Worked Problems in Binder Design: A Minibinder Against a DUF6455 Domain-Containing Protein

The target is a DUF6455 domain-containing protein from Thioclava; the sequence shown may be one domain of it.

Target sequence: MCAAKNLNRHAAMMNRMAQLMGADLSAEMAQGRLSGEGWKDALIRCTECTDPEACVVWLSERDPAQAPAEAPPSYCENRLMMSRLREAARARTEGVE

Starting binder sequence: GLSVREIIDLMMKESERVFKKTGSPEEVFEVIKAILAEHMPGNDDEDNIRNIHKVIIAHLKRQ

The two are predicted to dock like this:
């Protein structure tokens, strides 16, 4: 299990996961779709992940500039949030925003 | 030592205080770095701090 001493690494992994879902967490924050409490809870969940090495590999195999991933990995503690980000990003790429 | 939750709460609280006082994203970056250096040694890599800083700044500017 990743220890609390890897907080900034987990924040980086979380931001990159969101990018692969087609979103930018700071933009979600700026638009009011992600609250400060929501971000804190998500980061805590990420530090509690039991599969951080699998997450690193999963992230390293993908390039958000090429194409968004269809879904987050099933083991991701934030998979519900990341799935919602993916759905919202699909709507934005259709010009709904 | 502080828990992960307490460290995150401290970062948010001190970032808000500094930003309200100075209006400076750079000062906020430095306070985040100082908190991580003190409470989570080895977690002060500037590239990774930028990920936290970016989100916190977006939060503070919305307020």
């Amino acid at each position: 299990m990743c220890a609390a001493k890897n907080l900034n690494r987990h924040a980086a992994m979380m931001n990159r996961m969101a990018q692969l879902m087609g979103a930018d967490l700071s933009a979600e924050m700026a638009q009011g779709r992600l609250s400060g409490e929501g971000w804190k809870d998500a980061l805590i969940r990420c530090t509690e992940c039991t599969d951080p090495e699998a997450c690193v590999v999963w992230l390293s195999e993908r390039d958000p500039a090429q194409a968004p991933a269809e879904a987050p990995p099933s083991y991701c503690e934030n998979r519900l949030m990341m799935s919602r980000l993916r759905e919202a990003a699909r709507a934005r790429t259709e010009g709904v925003e | 030592g502080l828990s992960v939750r307490e460290i995150i709460d401290l970062m948010m609280k001190e970032s808000e205080r500094v930003f309200k006082k100075t209006g400076s994203p750079e000062e906020v970056f430095e306070v985040i770095k100082a908190i991580l250096a003190e409470h989570m040694p080895g977690n002060d890599d500037e590239d990774n701090i930028r990920n936290i800083h970016k989100v916190i700044i977006a939060h503070l500017k919305r307020q």

The structures and effects described here are all computed, as expected from a structure prediction model, and may not reflect real binding.

1. Choose one label for K54S, a substitution in the binder's helix 3: beneficial, detrimental, or neutral.
Prediction: Neutral. The starting design remains the running best. Its Lys54 forms a salt bridge with the target's Asp24 and rests against the target's Ser26. Ser54 is too short to keep the bridge and only grazes Ser26, while the binder's Arg62 picks up contact with the target's Gln31. Losing the charge pair appears to cost little here, perhaps because it sits at the margin of the interface.

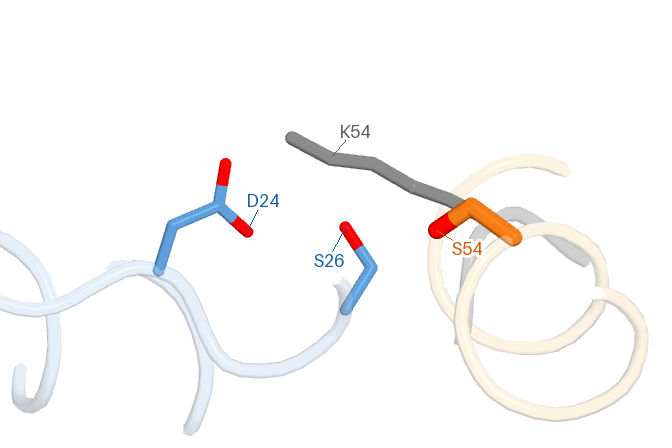
Close-up of K54S, with the old side chain in gray, the new one in orange, and the target's Asp24 and Ser26 in blue. In every panel, a dashed line is a polar contact in that particular model; the text counts only contacts that most of the models share.

2. Classify the effect of M12T, in the binder's helix 1, on interface affinity: enhancing, neutral, or detrimental?
Prediction: Detrimental. The substitution is dropped. Met12 in the running best lies against the target's Gly36 and Trp39. Thr12 loses both and touches the target's Lys40 instead. A likely reason is that a short, partly polar side chain cannot replace the broad hydrophobic contact that methionine makes with tryptophan.

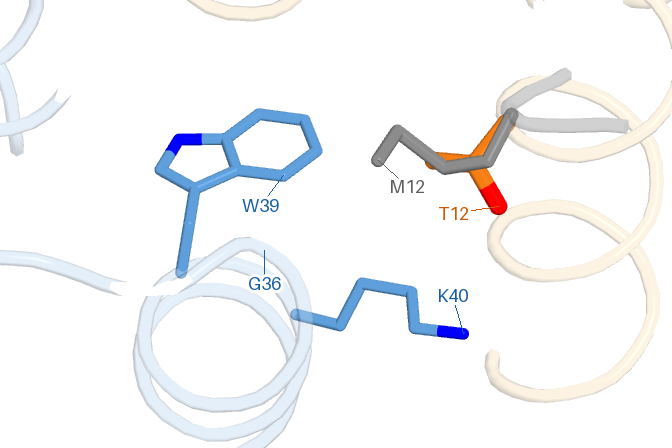
Close-up of M12T, with the target's Gly36, Trp39 and Lys40 drawn.

3. Would swapping the running best for the H59N variant, changed in the binder's helix 3, improve the hit against the target?
Prediction: No, it's a lateral change. The running best keeps His59, which contacts the target's Met29 and Gly36. Asn59 still touches Met29, and its side chain hydrogen-bonds to the backbone of Gly36. Arg62 of the binder also gains contact with the target's Ala30. The new hydrogen bond may simply offset the loss of the larger histidine ring.

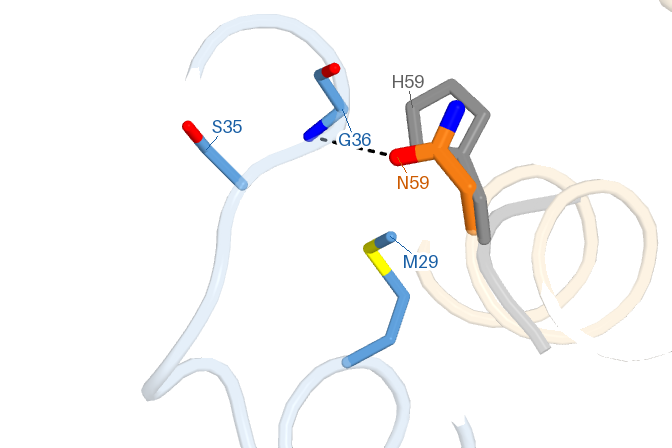
Close-up of H59N, with the target's Met29, Ser35 and Gly36 drawn.

4. Where does the variant carrying both I52L and H59E, two substitutions in the binder's helix 3, land relative to the running best?
Prediction: Below it. Neither substitution is carried forward. Leu52 keeps Ile52's contacts with the target's Ala11 and Trp39 but loses the one with Asn8. Glu59 keeps histidine's contacts with the target's Met29 and Gly36 and adds a side-chain hydrogen bond to the backbone of Gly36. Elsewhere, the binder's Asn43 loses its hydrogen bond to the backbone of the target's Lys5, and the binder's Ala58 loses Met29. The pair was tested together, so the setback cannot be assigned to either one.

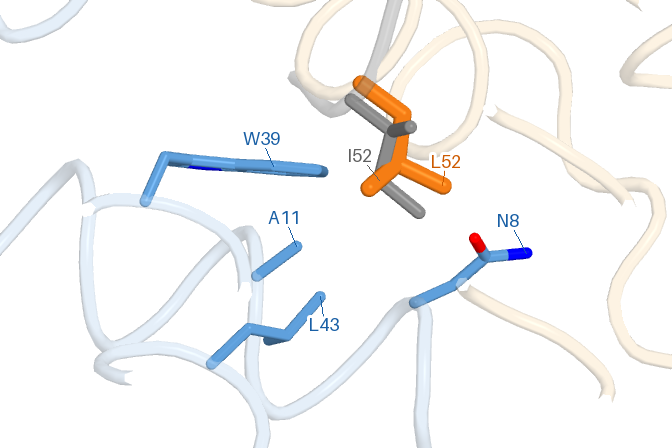
Close-up of I52L, with the target's Asn8, Ala11, Trp39 and Leu43 drawn.

5. After N43S, in the binder's loop, together with I56A, in its helix 3, does the binder bind the target more or less avidly?
Prediction: Less avidly, it seems. The running best is unchanged. Its Asn43 side chain hydrogen-bonds to the backbone of the target's Lys5, Leu7 and Asn8, and its own backbone also bonds to Asn8. Ser43 loses all of this and only brushes Ala4 and Lys5. Meanwhile Ile56 had rested on the target's Trp39, and Ala56 has no steady contact. Both substitutions shorten a side chain and both give up contacts, so the loss may be shared; the test does not separate them.

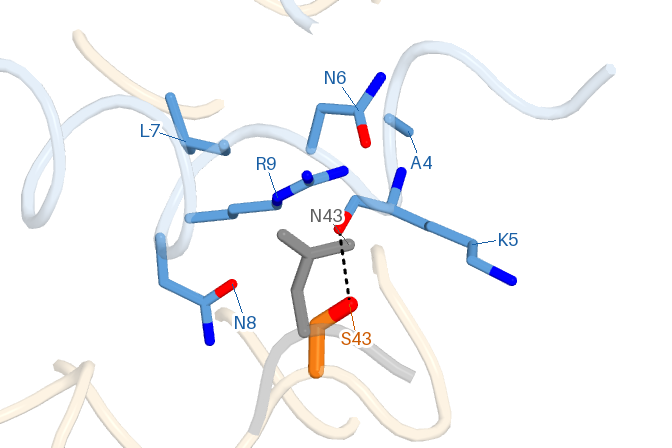
Close-up of N43S, with the target's Ala4, Lys5, Asn6, Leu7, Asn8 and Arg9 drawn.

6. Should I8V, in the binder's helix 1, be considered a gain-of-binding variant?
Prediction: No, binding is neutral. Isoleucine stays in the running best. Ile8 touches the target's Leu7, Lys40, Leu43 and Ile44; the smaller Val8 keeps only Leu7 and Lys40. The binder's Asn43 gains a side-chain hydrogen bond to the backbone of the target's Ala4, while its Met40 loses contact with Lys5. Valine is still hydrophobic, which may be why the trimming is tolerated.

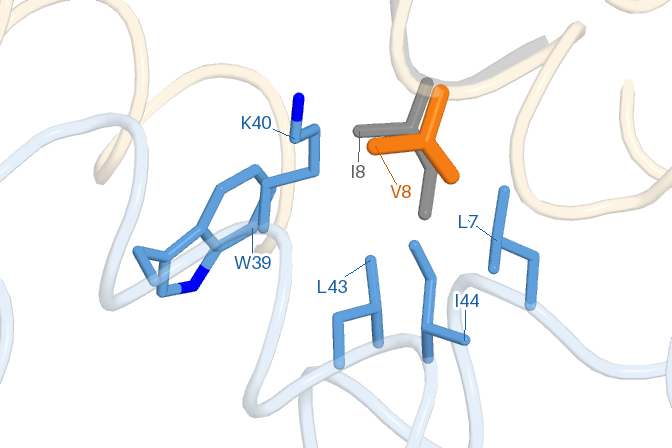
Close-up of I8V, with the target's Leu7, Trp39, Lys40, Leu43 and Ile44 drawn.

7. Choose one label for K54N, in the binder's helix 3: beneficial, detrimental, or neutral.
Prediction: Detrimental. Lys54 is retained. Asn54 loses the salt bridge with the target's Asp24 and has no steady contact of its own. K54S also gave up that bridge without a penalty, so its loss alone does not explain this result. A possible factor is a shift nearby: the binder's Ile52 loses the target's Ala11 and Trp39, although the binder's Asp47, Asn48 and Asn51 gain backbone hydrogen bonds to the target's Asn8.

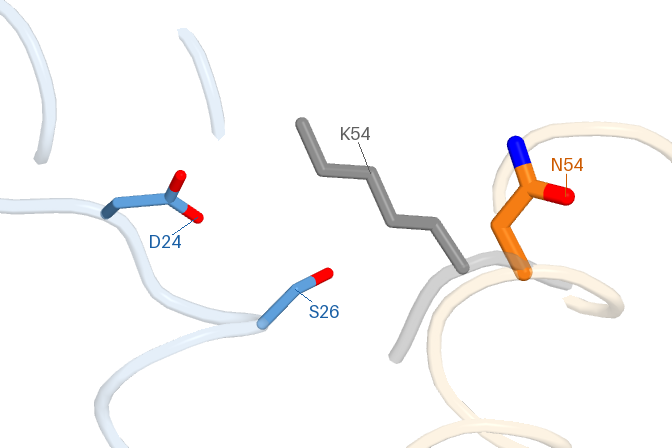
Close-up of K54N, with the target's Asp24 and Ser26 drawn.

8. Classify the effect of A58Y, in the binder's helix 3, on interface affinity: enhancing, neutral, or detrimental?
Prediction: Detrimental, and by a large margin. Ala58 stays. Tyr58 touches the same target residues as alanine does, Ser26, Met29 and Ala30, so the local contacts do not show the problem. The binder's Asn51 does lose its side-chain hydrogen bond to the target's Asn15. The likeliest reason is bulk: a large aromatic ring may not fit well where a tiny side chain sat.

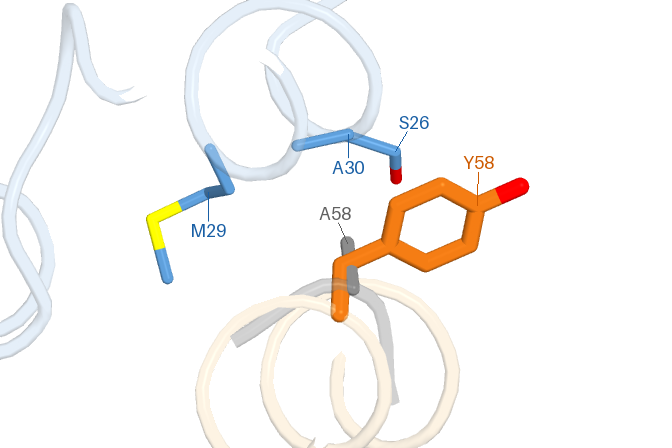
Close-up of A58Y, with the target's Ser26, Met29 and Ala30 drawn.

9. Would swapping the running best for the A58K variant, changed at the same helix 3 position, improve the hit against the target?
Prediction: No, a large setback. The running best keeps Ala58 and its contacts with the target's Ser26, Met29 and Ala30. Lys58 is not placed reliably by the model, so its contacts cannot be read. A long, charged side chain probably suits this small, partly hydrophobic site poorly.

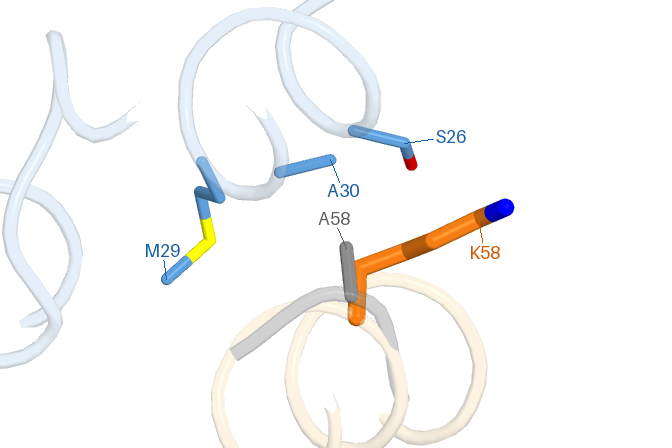
Close-up of A58K, with the target's Ser26, Met29 and Ala30 drawn.

10. Where does the H59I variant, changed in the binder's helix 3, land relative to the running best?
Prediction: Below it. His59 is kept. Ile59 still touches the target's Met29 and Gly36, so the direct contacts do not explain the drop. Around it, the binder's Asn43 loses its hydrogen bond to the backbone of the target's Lys5, and Arg62 loses contact with Gly32. Isoleucine also lacks the polar group that histidine and the tolerated asparagine share, which may matter.

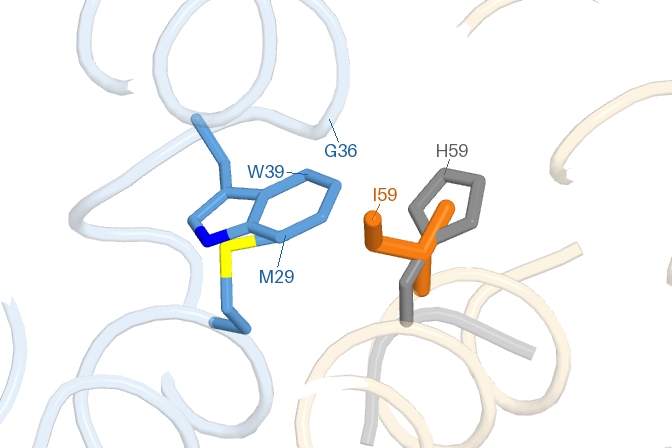
Close-up of H59I, with the target's Met29, Gly36 and Trp39 drawn.

11. After M12K, in the binder's helix 1, together with I56V, in its helix 3, does the binder bind the target more or less avidly?
Prediction: Less avidly, it seems. Neither substitution is carried forward. Lys12 forms a salt bridge with the target's Glu37 but gives up methionine's contacts with Gly36 and Trp39. Val56 only grazes Trp39, where Ile56 rests firmly. Both changes weaken contact with the same tryptophan, and the new charge pair apparently does not make up for it. How much each contributes is unresolved.

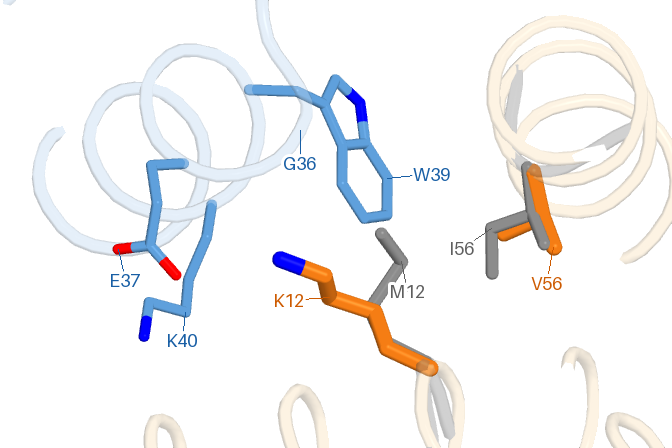
Close-up of M12K and I56V, with the target's Gly36, Glu37, Trp39 and Lys40 drawn.

12. Should N48Q, in the binder's helix 3, be considered a gain-of-binding variant?
Prediction: Yes, it gains binding. N48Q is carried forward, and the running best now has Gln48. Both asparagine and glutamine rest on the target's Asn8, and the binder's Lys54 loses its salt bridge with Asp24, so the listed contacts do not account for the gain. Glutamine's extra length, with its polar end retained, may let it cover the polar surface here more fully.

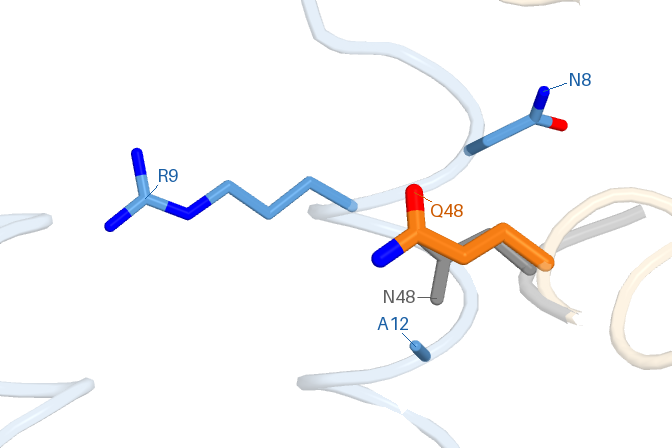
Close-up of N48Q, with the target's Asn8, Arg9 and Ala12 drawn.

13. Choose one label for A58D, in the binder's helix 3: beneficial, detrimental, or neutral.
Prediction: Detrimental, and strongly so. Ala58 remains in the running best. Asp58 hydrogen-bonds to the target's Ser26 but loses Met29 and Ala30. One polar bond seems a poor exchange for those contacts, probably because a negative charge is badly matched to the hydrophobic side of this site.

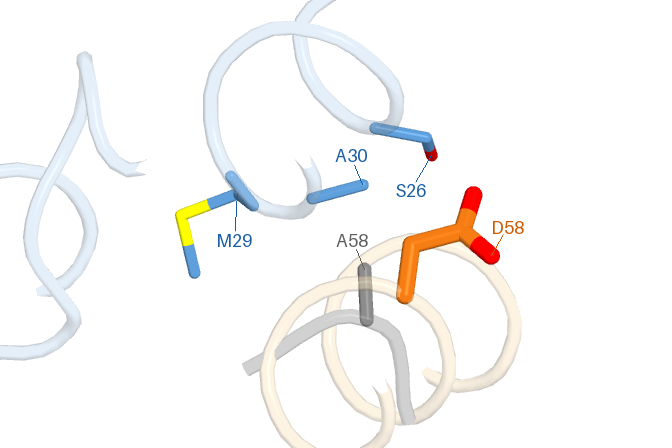
Close-up of A58D, with the target's Ser26, Met29 and Ala30 drawn.

14. Classify the effect of H59V, in the binder's helix 3, on interface affinity: enhancing, neutral, or detrimental?
Prediction: Detrimental, by a wide margin. His59 is kept. Val59 still touches the target's Met29 and Gly36, but the neighboring Ala58 of the binder loses Met29 and Ala30, and Val55 loses Ser26. As with isoleucine, a purely hydrophobic side chain keeps the direct contacts yet fares worse, which suggests that some polarity is useful here.

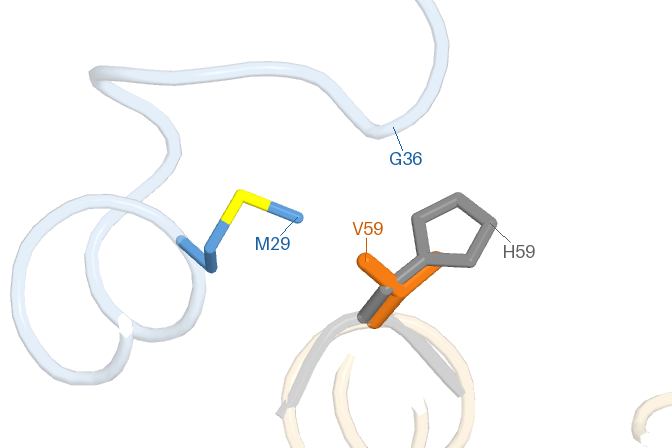
Close-up of H59V, with the target's Met29 and Gly36 drawn.

15. Would swapping the running best for the I49V variant, changed in the binder's helix 3, improve the hit against the target?
Prediction: No, a setback. Ile49 stays. It only skims the target's Asn8, and the shorter Val49 has no steady contact at all. The binder's Asn43 gains a hydrogen bond to Asn8, but its Asn51 loses one to Asn15. The reduced reach of valine is a plausible cause.

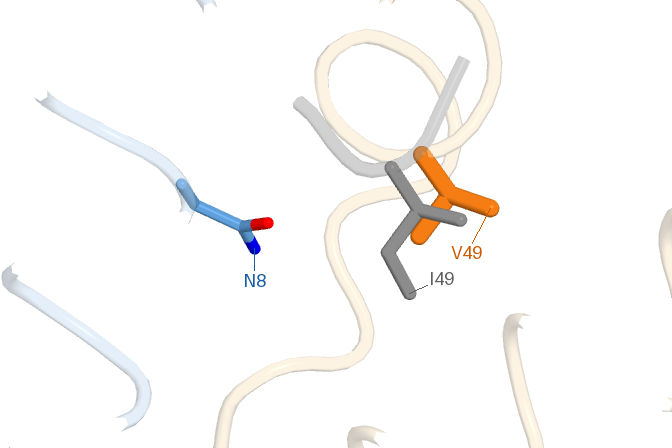
Close-up of I49V, with the target's Asn8 drawn.

16. Where does the K54S variant land relative to the running best, now that the binder carries Gln48?
Prediction: Above it. K54S is carried forward alongside N48Q. With Gln48 present, Lys54 no longer has its salt bridge with the target's Asp24 and only rests on Ser26, which Ser54 barely reaches. Serine may therefore have less to give up than it did in the starting design, where the same substitution was neutral. The binder's Asn43 gains contact with the target's Asn8, and its Val55 with Leu25.

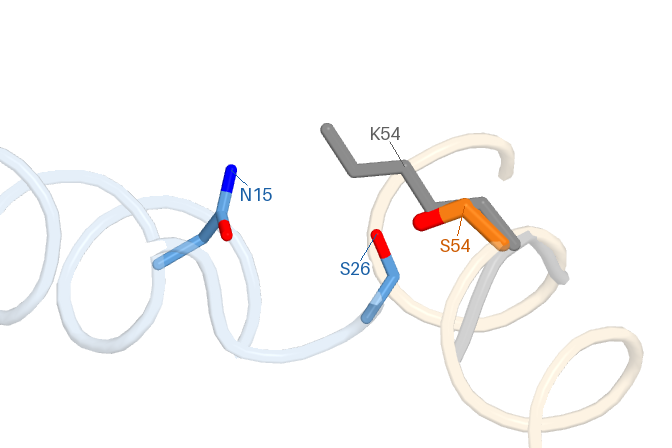
Close-up of K54S in the Gln48 background, with the target's Asn15 and Ser26 drawn.

17. After V4I, in the binder's helix 1, together with I49M, in its helix 3, does the binder bind the target more or less avidly?
Prediction: More avidly, it seems. Both substitutions join the running best. Ile4 touches the target's Ala4, Leu7 and Thr47 only lightly, where Val4 rested on Ala4 and Thr47. Met49 rests on Asn8, which Ile49 merely skimmed, while the binder's Asn43 loses its contact there. The longer methionine may help, in keeping with the poor showing of the shorter valine, but the pair was not separated.

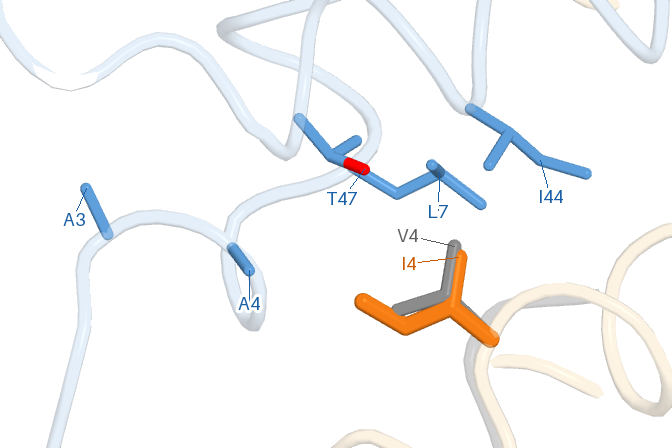
Close-up of V4I, with the target's Ala3, Ala4, Leu7, Ile44 and Thr47 drawn.

The overall best is this last variant, carrying V4I, N48Q, I49M and K54S. It is predicted to bind far better than the starting design.

Final binder sequence: GLSIREIIDLMMKESERVFKKTGSPEEVFEVIKAILAEHMPGNDDEDQMRNIHSVIIAHLKRQ

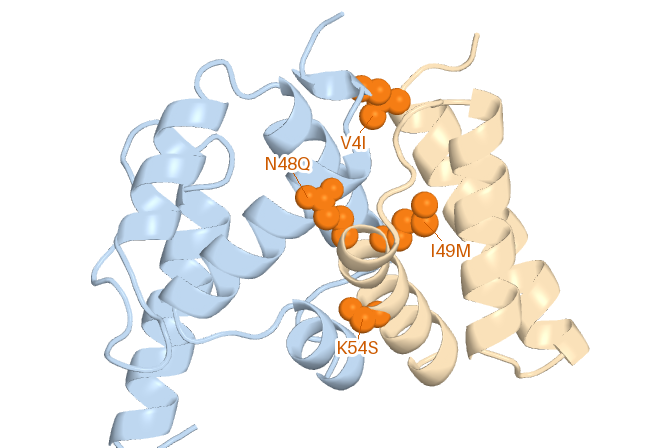
The whole final complex, with the target in pale blue, the binder in pale orange, and the side chains that differ from the start shown as orange spheres.

What this target wants from a binder

The predictions favor a hydrophobic center around the target's Trp39, served by the binder's Met12, Ile52, Val55 and Ile56. Position 12 favors a large hydrophobic side chain: threonine fares worse, as does lysine, though lysine was tried only alongside I56V. Shortening Ile56, or replacing Ile52 with leucine, appears only in losing pairs, so keeping both isoleucines is the cautious choice. Position 8 accepts either isoleucine or valine.

Position 58 gives the clearest warning. Beside the target's Ser26, Met29 and Ala30 it favors small, uncharged alanine; tyrosine, lysine and aspartate are all predicted to be far worse. Next to it, position 59 favors histidine or asparagine over isoleucine or valine. Glutamate there remains uncertain, since it was tried only with I52L.

Near the target's Asn8, the predictions favor glutamine at position 48 and side chains with reach at position 49, where valine loses and methionine wins in company with V4I. Asn43 in the loop hydrogen-bonds to the backbone of the target's Lys5, Leu7 and Asn8 and looks worth keeping, though serine was tested only with I56A. At position 54, serine is favored once Gln48 is in place, while asparagine does worse in the original background.

Asp9, which pairs with the target's Lys40, and Arg62, which hydrogen-bonds to the backbone of Ala30, persist in the final model but were never varied, so their importance is an expectation from charge and polarity. The broader lesson is that a new salt bridge or hydrogen bond is not predicted to pay for itself when it costs good hydrophobic contact.